# Fitting a minibinder to a DUF4440 domain

How do you cover a protein surface on which greasy and charged side chains sit side by side? Hydrophobic patches call for close packing, while polar groups need partners to replace the water they lose. That is the problem posed by our target, a DUF4440 domain-containing protein from an unclassified Geomicrobium.

Here is the target: MEEVWQAVEAFRKDMNSGDVERINAWVSDAFVGYFGYYDDVAYRIYNGEEYRSDNIQTFQSYEGKRVEFRYTDLKTSLRKPDELILTATIDFHLDSQLLTTVLAVEVFKKEQAGWMLYRQHMEHFA

And here is the starting binder, a helical protein of 80 residues: MSDDDFDEIAFFGFYIFRYFFRMRREDPEEFYEELERMQENREEKLELADEFVERLLSLDDDDEEMDEAFHEFHRELQNR

Modelled complex:
């Protein structure tokens, strides 16, 4: 259990670093992401390669600004000793300004390299 | 590369955060109105997320069932 909390803390720290190489290092080769648009567009599904590529472009757009992901309503549940479900509301701040809030459901799985982001759903709170 | 092309490519991950960054800059009144609307549905979506987690906890070790559960969760959120 303490190992799980350490993994969650490390993940959140890397997210808040804005360092896309550190963030992408969490992404499992078996990753699948499910992302809803906040408009009426059907959500998109993409693999780990697409997700890592998107992160590079996204964090480039934040260059020179302070990125902060504040997790609220954080809950964790072990599905198995090597599989964690994390749910949270994430308040995204850029240069101390709240830009948006999303609902996130994430599955982490312990792989050879350590705990990895295995599945992710992000949905706009609308 | 135009902003529209860049938005389309980036839309599939943390792009939602970049999309809102651009909205704050270009239309701040609409941005703050949207933030308020987002908070109105928060409790309902959190309840749906709790139900989704309970479903995930009940599944066998089968990625296909897990992925199907993610699809159903999205449909439930869209109906709200």
């Amino acid at each position: 259990m303490e190992e799980v909390w350490q993994a969650v803390e490390a993940f959140r720290k890397d997210m808040n670093s804005g360092d896309v190489e550190r963030i992408n290092a969490w992404v499992s080769d078996a990753f699948v992401g499910y992302f809803g648009y906040y408009d009426d567009v059907a959500y998109r599904i993409y693999n780990g390669e697409e997700y890592r590529s998107d992160n590079i472009q996204t964090f480039q757009s934040y260059e020179g600004k302070r990125v902060e992901f504040r997790y609220t309503d954080l809950k964790t549940s072990l599905r198995k000793p090597d599989e964690l479900i994390l749910t949270a509301t994430i308040d995204f701040h850029l240069d101390s300004q709240l830009l948006t809030t999303v609902l996130a459901v994430e599955v982490f799985k312990k792989e050879q390299a350590g705990w990895m982001l295995y599945r992710q759903h992000m949905e706009h709170f609308a | 590369m135009s902003d529209d092309d860049f938005d389309e490519i980036a839309f599939f991950g943390f792009y939602i955060f970049r999309y809102f960054f651009r909205m704050r800059r270009e239309d701040p009144e609409e941005f703050y109105e949207e933030l308020e609307r987002m908070q109105e549905n928060r409790e309902e979506k959190l309840e749906l997320a709790d139900e989704f987690v309970e479903r995930l906890l009940s599944l066998d070790d089968d990625d296909e069932e897990m992925d199907e559960a993610f699809h159903e969760f999205h449909r439930e959120l869209q109906n709200r």

Every structure and outcome here is inferred from computer predictions, and none is measured. We compare each mutant with the running best, which at first is the starting binder. Target residues are labelled as such, and all others belong to the binder.

## Helix 3 and the target's tail

We begin with Tyr15→Asn and Arg42→Tyr. Tyr15 grazes target Asp54 and Thr58, while Arg42 forms a salt bridge with target Asp73 and lies against Thr89 and Phe125 beside it. Predicted affinity decreases. Asn15 hydrogen-bonds to target Asp54, but Tyr42 keeps only target Phe125. The lost charge pair is a plausible cause, though either mutation could contribute.

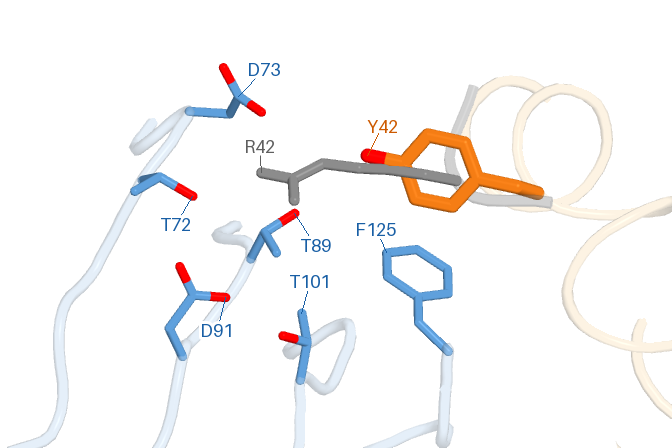
Arg42→Tyr near target Asp73, Thr89 and Phe125, with the old side chain gray, the new one orange and target residues blue. These views use one predicted model apiece and draw its polar contacts as dashes; the text goes by what most predictions agree on, which may be fewer bonds.

Now take Phe31→His, where the phenyl ring rests on target Leu99. This mutant outperforms the start in silico and becomes the running best. Histidine keeps the packing and adds a hydrogen bond to that leucine's backbone, while Arg24 gains one to the backbone of target Leu94. A ring that can both pack and hydrogen-bond seems to suit this spot.

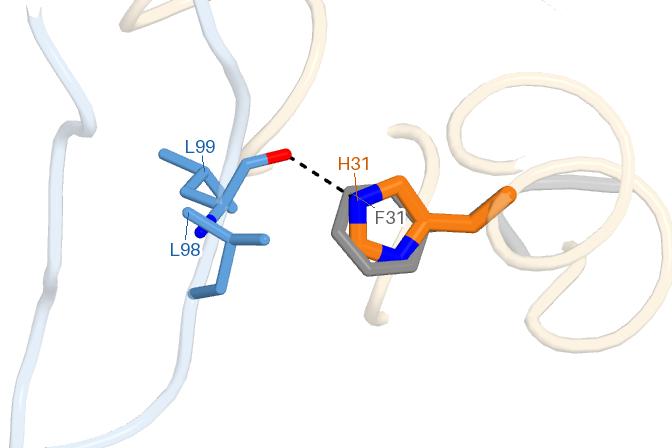
Phe31→His beside target Leu98 and Leu99.

Next come Tyr19→Asn, Met38→Thr and Leu46→Tyr. Tyr19 has no stable partner, Met38 lies across target Thr101, His124 and Phe125, and Leu46 touches target Asp73. The combination is computed to be unfavorable. Each new residue makes a hydrogen bond, to target Thr100, the Phe125 backbone and Thr89 respectively. But the binder shifts, and Phe14, Ile16 and Phe20 lose packing, which may cost more than those bonds return.

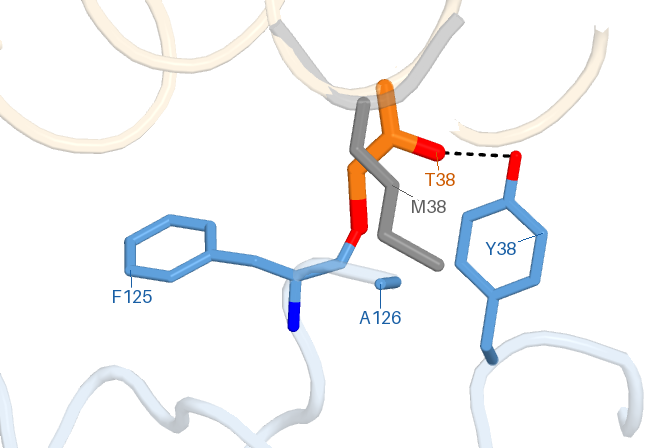
Met38→Thr near target Tyr38, Phe125 and Ala126, with the old binder laid onto the new pose.

Consider Asp4→Lys, Arg42→Lys and Leu57→Glu. Asp4 makes no lasting contact, Arg42 engages target Thr72, Asp73, Thr89 and Phe125, and Leu57 sits against target Ser77, Arg79 and Ile85. Computed binding goes up, and we carry all three forward. Lys42 preserves the salt bridge and packing, Glu57 hydrogen-bonds to target Ser77, and Lys4 stays unengaged. Glutamate may suit those partly polar surroundings, but we cannot divide the credit.

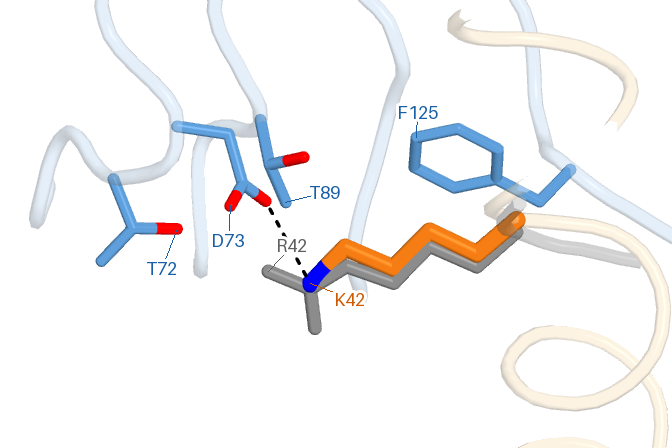
Arg42→Lys among target Thr72, Asp73, Thr89 and Phe125.

What about Glu34→Lys, Lys42→Ala and Leu46→Gln? Glu34 only brushes target Ala126, Lys42 pairs with target Asp73, and Leu46 contacts that aspartate and target Phe125. Predicted affinity decreases sharply. Lys34 finds a salt bridge with target Asp39, but Ala42 cannot replace the one to target Asp73, Gln46 hardly makes contact, and the pose moves. Helix 3 has probably lost an anchor.

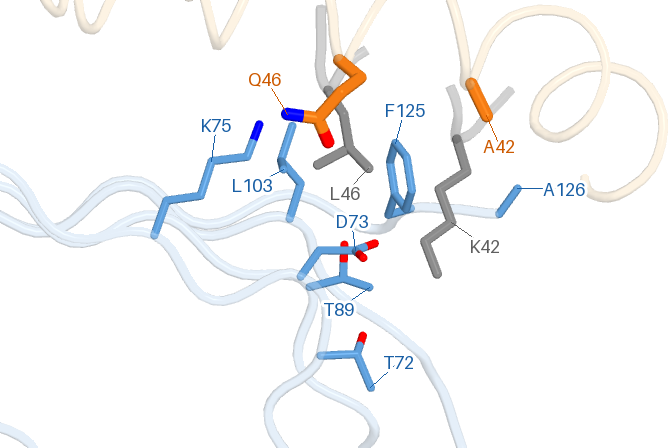
Lys42→Ala and Leu46→Gln near target Asp73, Lys75, Thr89 and Phe125.

Met38→Arg changes a residue spread over target Thr101, His124, Phe125 and Ala126. The mutant is inferior by the score. Arginine hydrogen-bonds to target His124 but packs only against Phe125 next door, and Arg24 and Asn41 each lose a bond to the target's backbone. Methionine's flexible, nonpolar chain appears to fit this surface better.

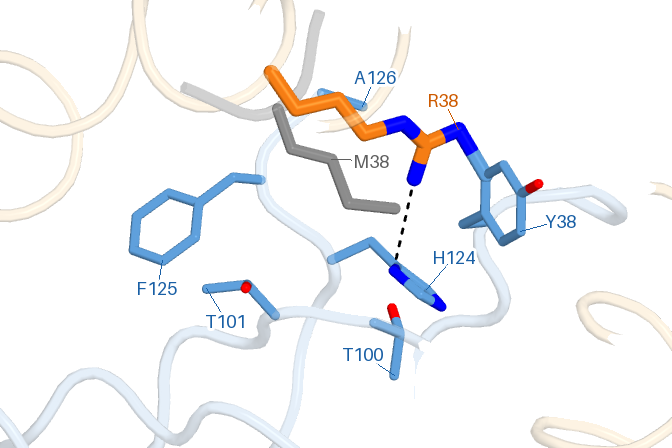
Met38→Arg beside target Thr101, His124, Phe125 and Ala126.

Here is Glu34→Lys alone, replacing that light touch on target Ala126. Computed binding is essentially unchanged, so Glu34 stays. The lysine does pack against target Tyr38 and pair with target Asp39, but perhaps the cost of shedding water cancels the gain. This suggests that the earlier triple mutant suffered mainly from its mutations at 42 and 46.

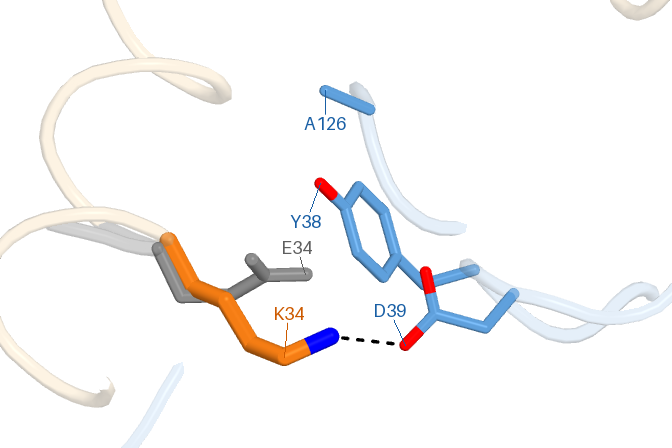
Glu34→Lys near target Tyr38, Asp39 and Ala126.

## The connecting loop and helix 4

Leu59→Ile alters a loop residue whose backbone hydrogen-bonds to target Arg79. The two designs tie in silico, and we keep leucine. Isoleucine makes the same bond, as you might expect when the main chain does the work.

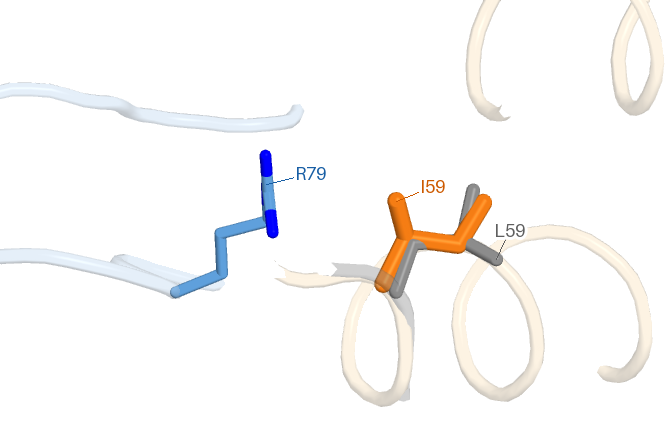
Leu59→Ile beside target Arg79.

Phe70→Val replaces a ring lying against target Tyr34, Val105, Arg119 and His121. This mutation is computed to be unfavorable. Valine reaches only the tyrosine and histidine, and new contacts from Phe52 and His74 evidently fail to compensate. This part of the target's sheet seems to need a larger side chain.

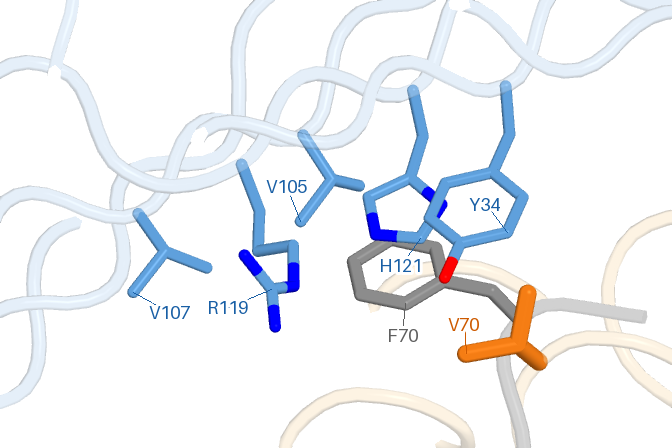
Phe70→Val against target Tyr34, Val105, Arg119 and His121.

## Around the rim

Now combine Phe12→Ser, Glu34→Lys and His71→Arg. Phe12 packs against target Phe35 and Tyr46, and its backbone bonds to target Tyr46 and Asp54. Glu34 skims target Ala126, while His71 touches target Tyr34 and Ile45 and hydrogen-bonds to target Tyr43. Predicted affinity holds about level, and none is adopted. Ser12 hydrogen-bonds to target Asp54 and Thr58, Lys34 bonds to target Tyr38, and Arg71 keeps the packing without the hydrogen bond. Gains and losses may simply balance.

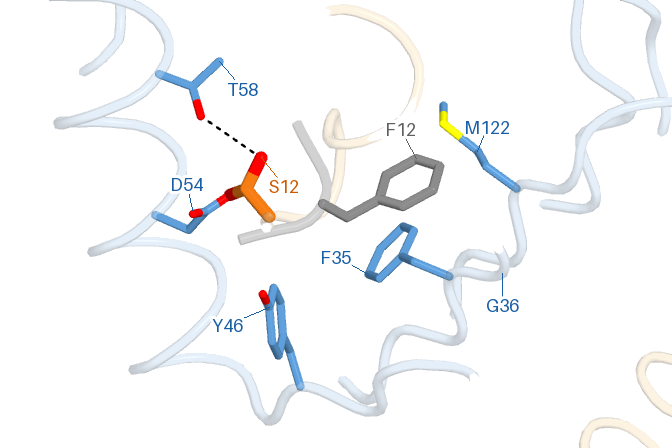
Phe12→Ser near target Phe35, Tyr46, Asp54 and Thr58.

The next pair is His31→Tyr and Asp67→Glu. His31 grips target Leu99, and Asp67 hydrogen-bonds to target Tyr34 and forms a salt bridge with target Arg119. The mutant underperforms in silico. Both replacements are longer, yet both lose their polar bonds and make only glancing contact. Geometry probably matters at these positions, although the two effects are not separated.

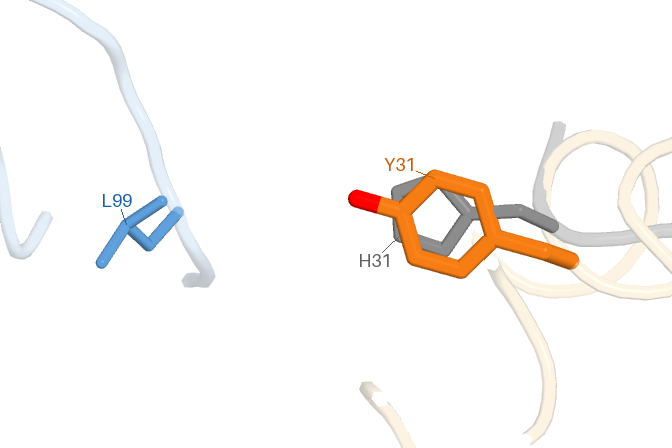
His31→Tyr beside target Leu99, with the old binder laid onto the new pose.

Turn to Phe11→Val and Asn41→Lys. Phe11 leans on target Asp54 and Gln57, while Asn41 touches target Phe125 and hydrogen-bonds to its backbone. The pair is superior by the score and joins the running best. Val11 retains only target Gln57, and Lys41 gives up the hydrogen bond while packing along target Phe125 and Ala126. These contacts offer no clear explanation for the gain.

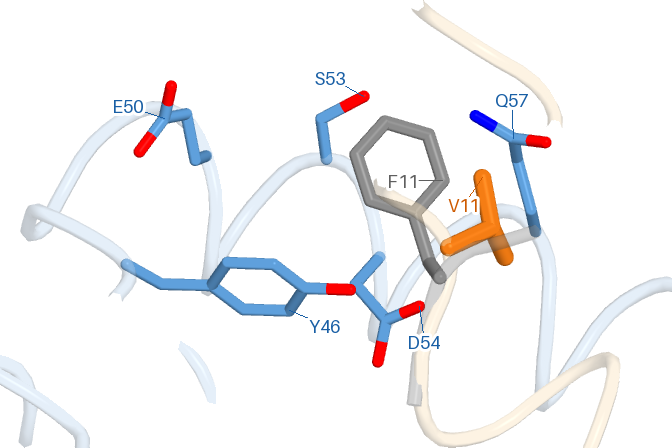
Phe11→Val near target Asp54 and Gln57.

Asp60→Ser removes a charge that scarcely reaches target Arg79. Computed binding hardly moves, so aspartate remains. Serine is just as loosely engaged, suggesting that this side chain contributes little.

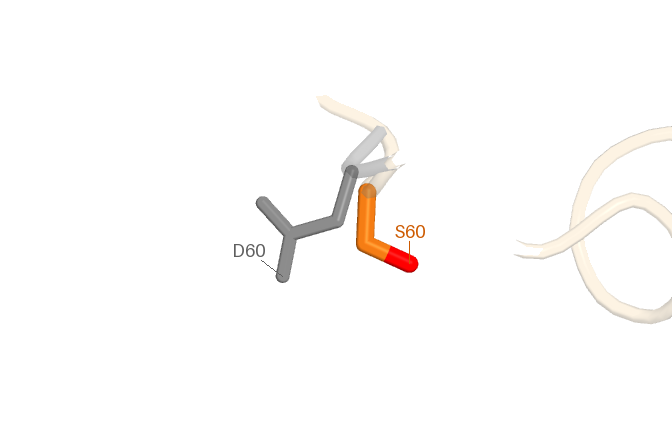
Asp60→Ser, with no target residue close enough to be drawn.

Take Arg24→Ala, Glu57→Lys and His74→Lys together. Arg24 hydrogen-bonds to the backbone of target Leu94, Gln97 and Leu98. Glu57 bonds to target Ser77, and His74 bonds to target Glu123 while resting on target Tyr43. Predicted affinity decreases. All those hydrogen bonds disappear: Ala24 barely reaches target Gln97, Lys57 lies against the like-charged target Arg79, and Lys74 keeps only the tyrosine. Any of these changes could be responsible.

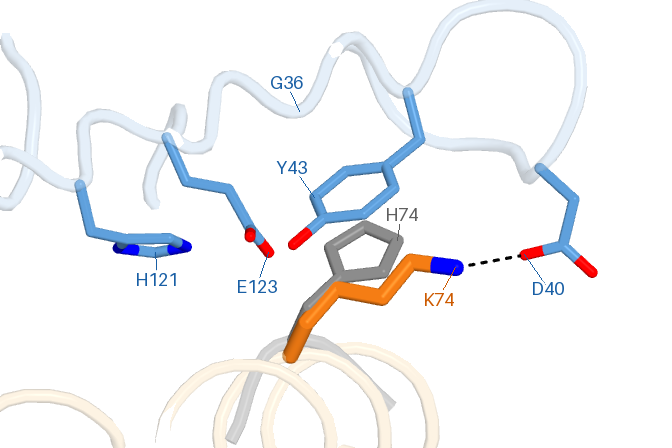
His74→Lys near target Tyr43, His121 and Glu123.

## Helix 2 and the flanking surfaces

Ile16→Leu, Phe17→Met and Phe20→Trp rework the hydrophobic face of helix 2. Ile16 touches target Tyr37, Phe17 nestles among target Thr58, Tyr62, Phe92 and Leu99, and Phe20 covers target Leu99, Thr100 and His124. Computed binding goes down. Leu16 adds contact with target His124 and Trp20 hydrogen-bonds to it, but Met17 retains only target Phe92, and neither 17 nor 20 now packs against target Leu99. The original rings likely match this surface more closely.

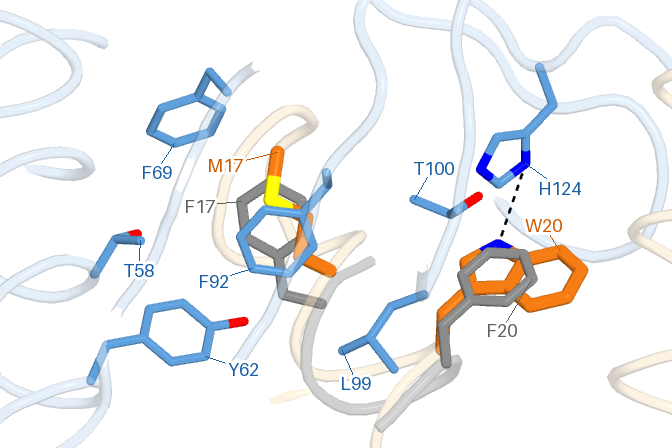
Phe17→Met and Phe20→Trp among target Tyr62, Phe92, Leu99 and His124.

Now try Ala10→Asn and Arg80→Leu. The Ala10 backbone hydrogen-bonds to target Tyr46, whereas Arg80 has no regular partner. This mutant is far inferior by the score. Asn10 lies against target Asp54 instead, the pose shifts, and Phe12 also loses its hold on target Tyr46. Since Leu80 remains unengaged, position 10 is the likelier cause, though it is not tested alone.

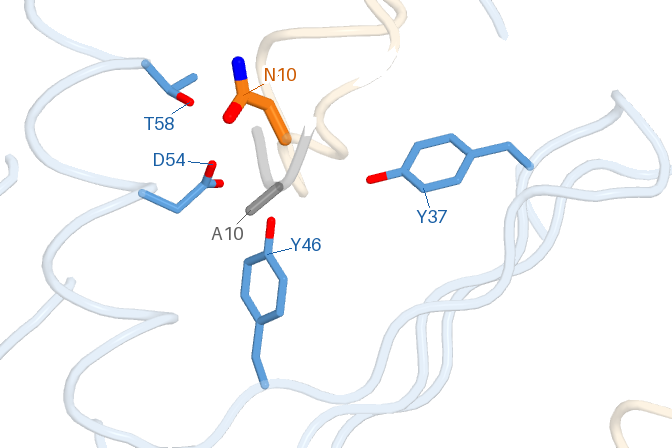
Ala10→Asn near target Tyr46 and Asp54, with the old binder laid onto the new pose.

Ala49→Leu, Leu59→Phe and Leu77→Phe each add bulk. Ala49 and Leu77 both meet target Leu103, Leu77 also touches target Glu123, and the Leu59 backbone bonds to target Arg79. The set is computed to be strongly unfavorable. Phe59 keeps its bond, Leu49 adds target Thr87, and Phe77 adds target His124 and Phe125. Farther away, Phe12 and Gly13 lose backbone hydrogen bonds to the target. Crowding may disturb the binder's seating, but the local contacts alone do not explain the drop.

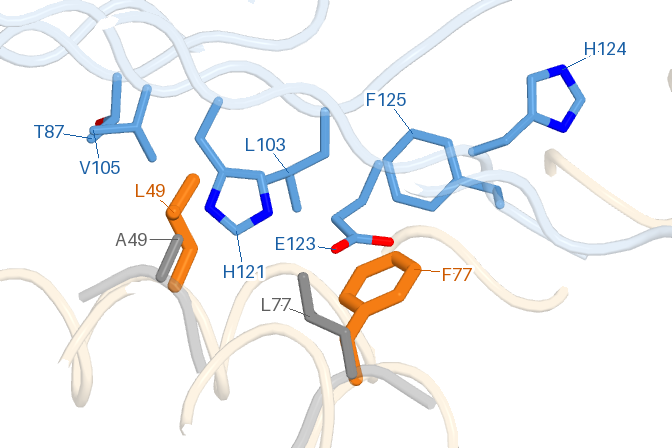
Leu77→Phe and Ala49→Leu near target Thr87, Leu103, Glu123 and Phe125.

Consider Arg24→Gln with Phe73→Met. Arg24 holds the backbone of target Leu94, Gln97 and Leu98, and Phe73 covers target Leu103, Val105 and His121. In silico, the mutant underperforms by a wide margin. Gln24 hydrogen-bonds only to target Gln97, and Met73 loses target Leu103. Glutamine lacks arginine's reach and methionine lacks the ring's breadth, so both may contribute.

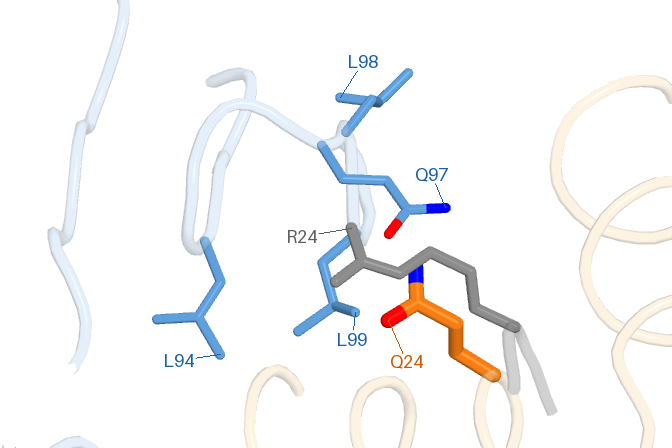
Arg24→Gln beside target Leu94, Gln97, Leu98 and Leu99.

## What this target asks of a binder

The best design overall carries Asp4→Lys, Phe11→Val, Phe31→His, Asn41→Lys, Arg42→Lys and Leu57→Glu. It is far superior to the start by the score, and its interface is predicted with confidence.

Its sequence is: MSDKDFDEIAVFGFYIFRYFFRMRREDPEEHYEELERMQEKKEEKLELADEFVERLESLDDDDEEMDEAFHEFHRELQNR

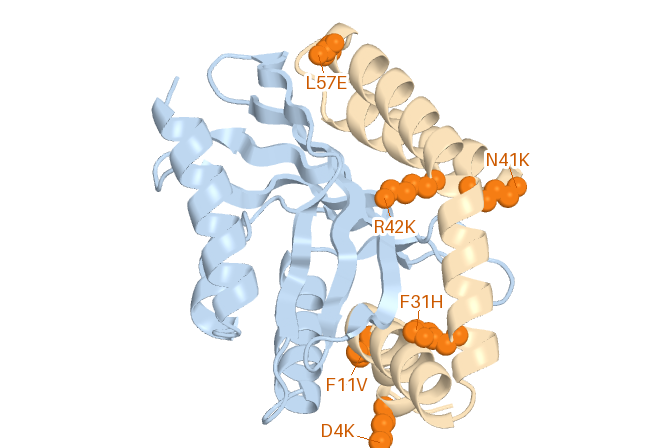
The final complex, with the target pale blue, the binder pale orange and side chains that differ from the start as orange spheres.

The predictions favor well-fitted nonpolar packing. Phe17 and Phe20 cover the region around target Leu99, Met38 lies along the target's tail, and Phe70 and Phe73 cover the sheet around target Val105 and His121. Of these, only Met38 and Phe70 are tested individually.

They also favor precisely placed polar groups. Histidine at 31 reaches the backbone of target Leu99, which is the one gain traced to a single mutation. Evidence from combined mutations supports arginine at 24 for the neighboring target backbone, a positive charge at 42 for target Asp73, and aspartate at 67 for target Tyr34 and Arg119. Glu57 and His74 supply hydrogen bonds to target Ser77 and Glu123.

Positions 34, 59 and 60 tolerate the single mutations tried. The predictions argue against shrinking Phe70 or putting arginine at 38 and, less directly, against shortening Arg24, enlarging Ala10 or adding bulk around target Leu103. Above all, they discourage trading a well-seated side chain for one that merely offers a new contact.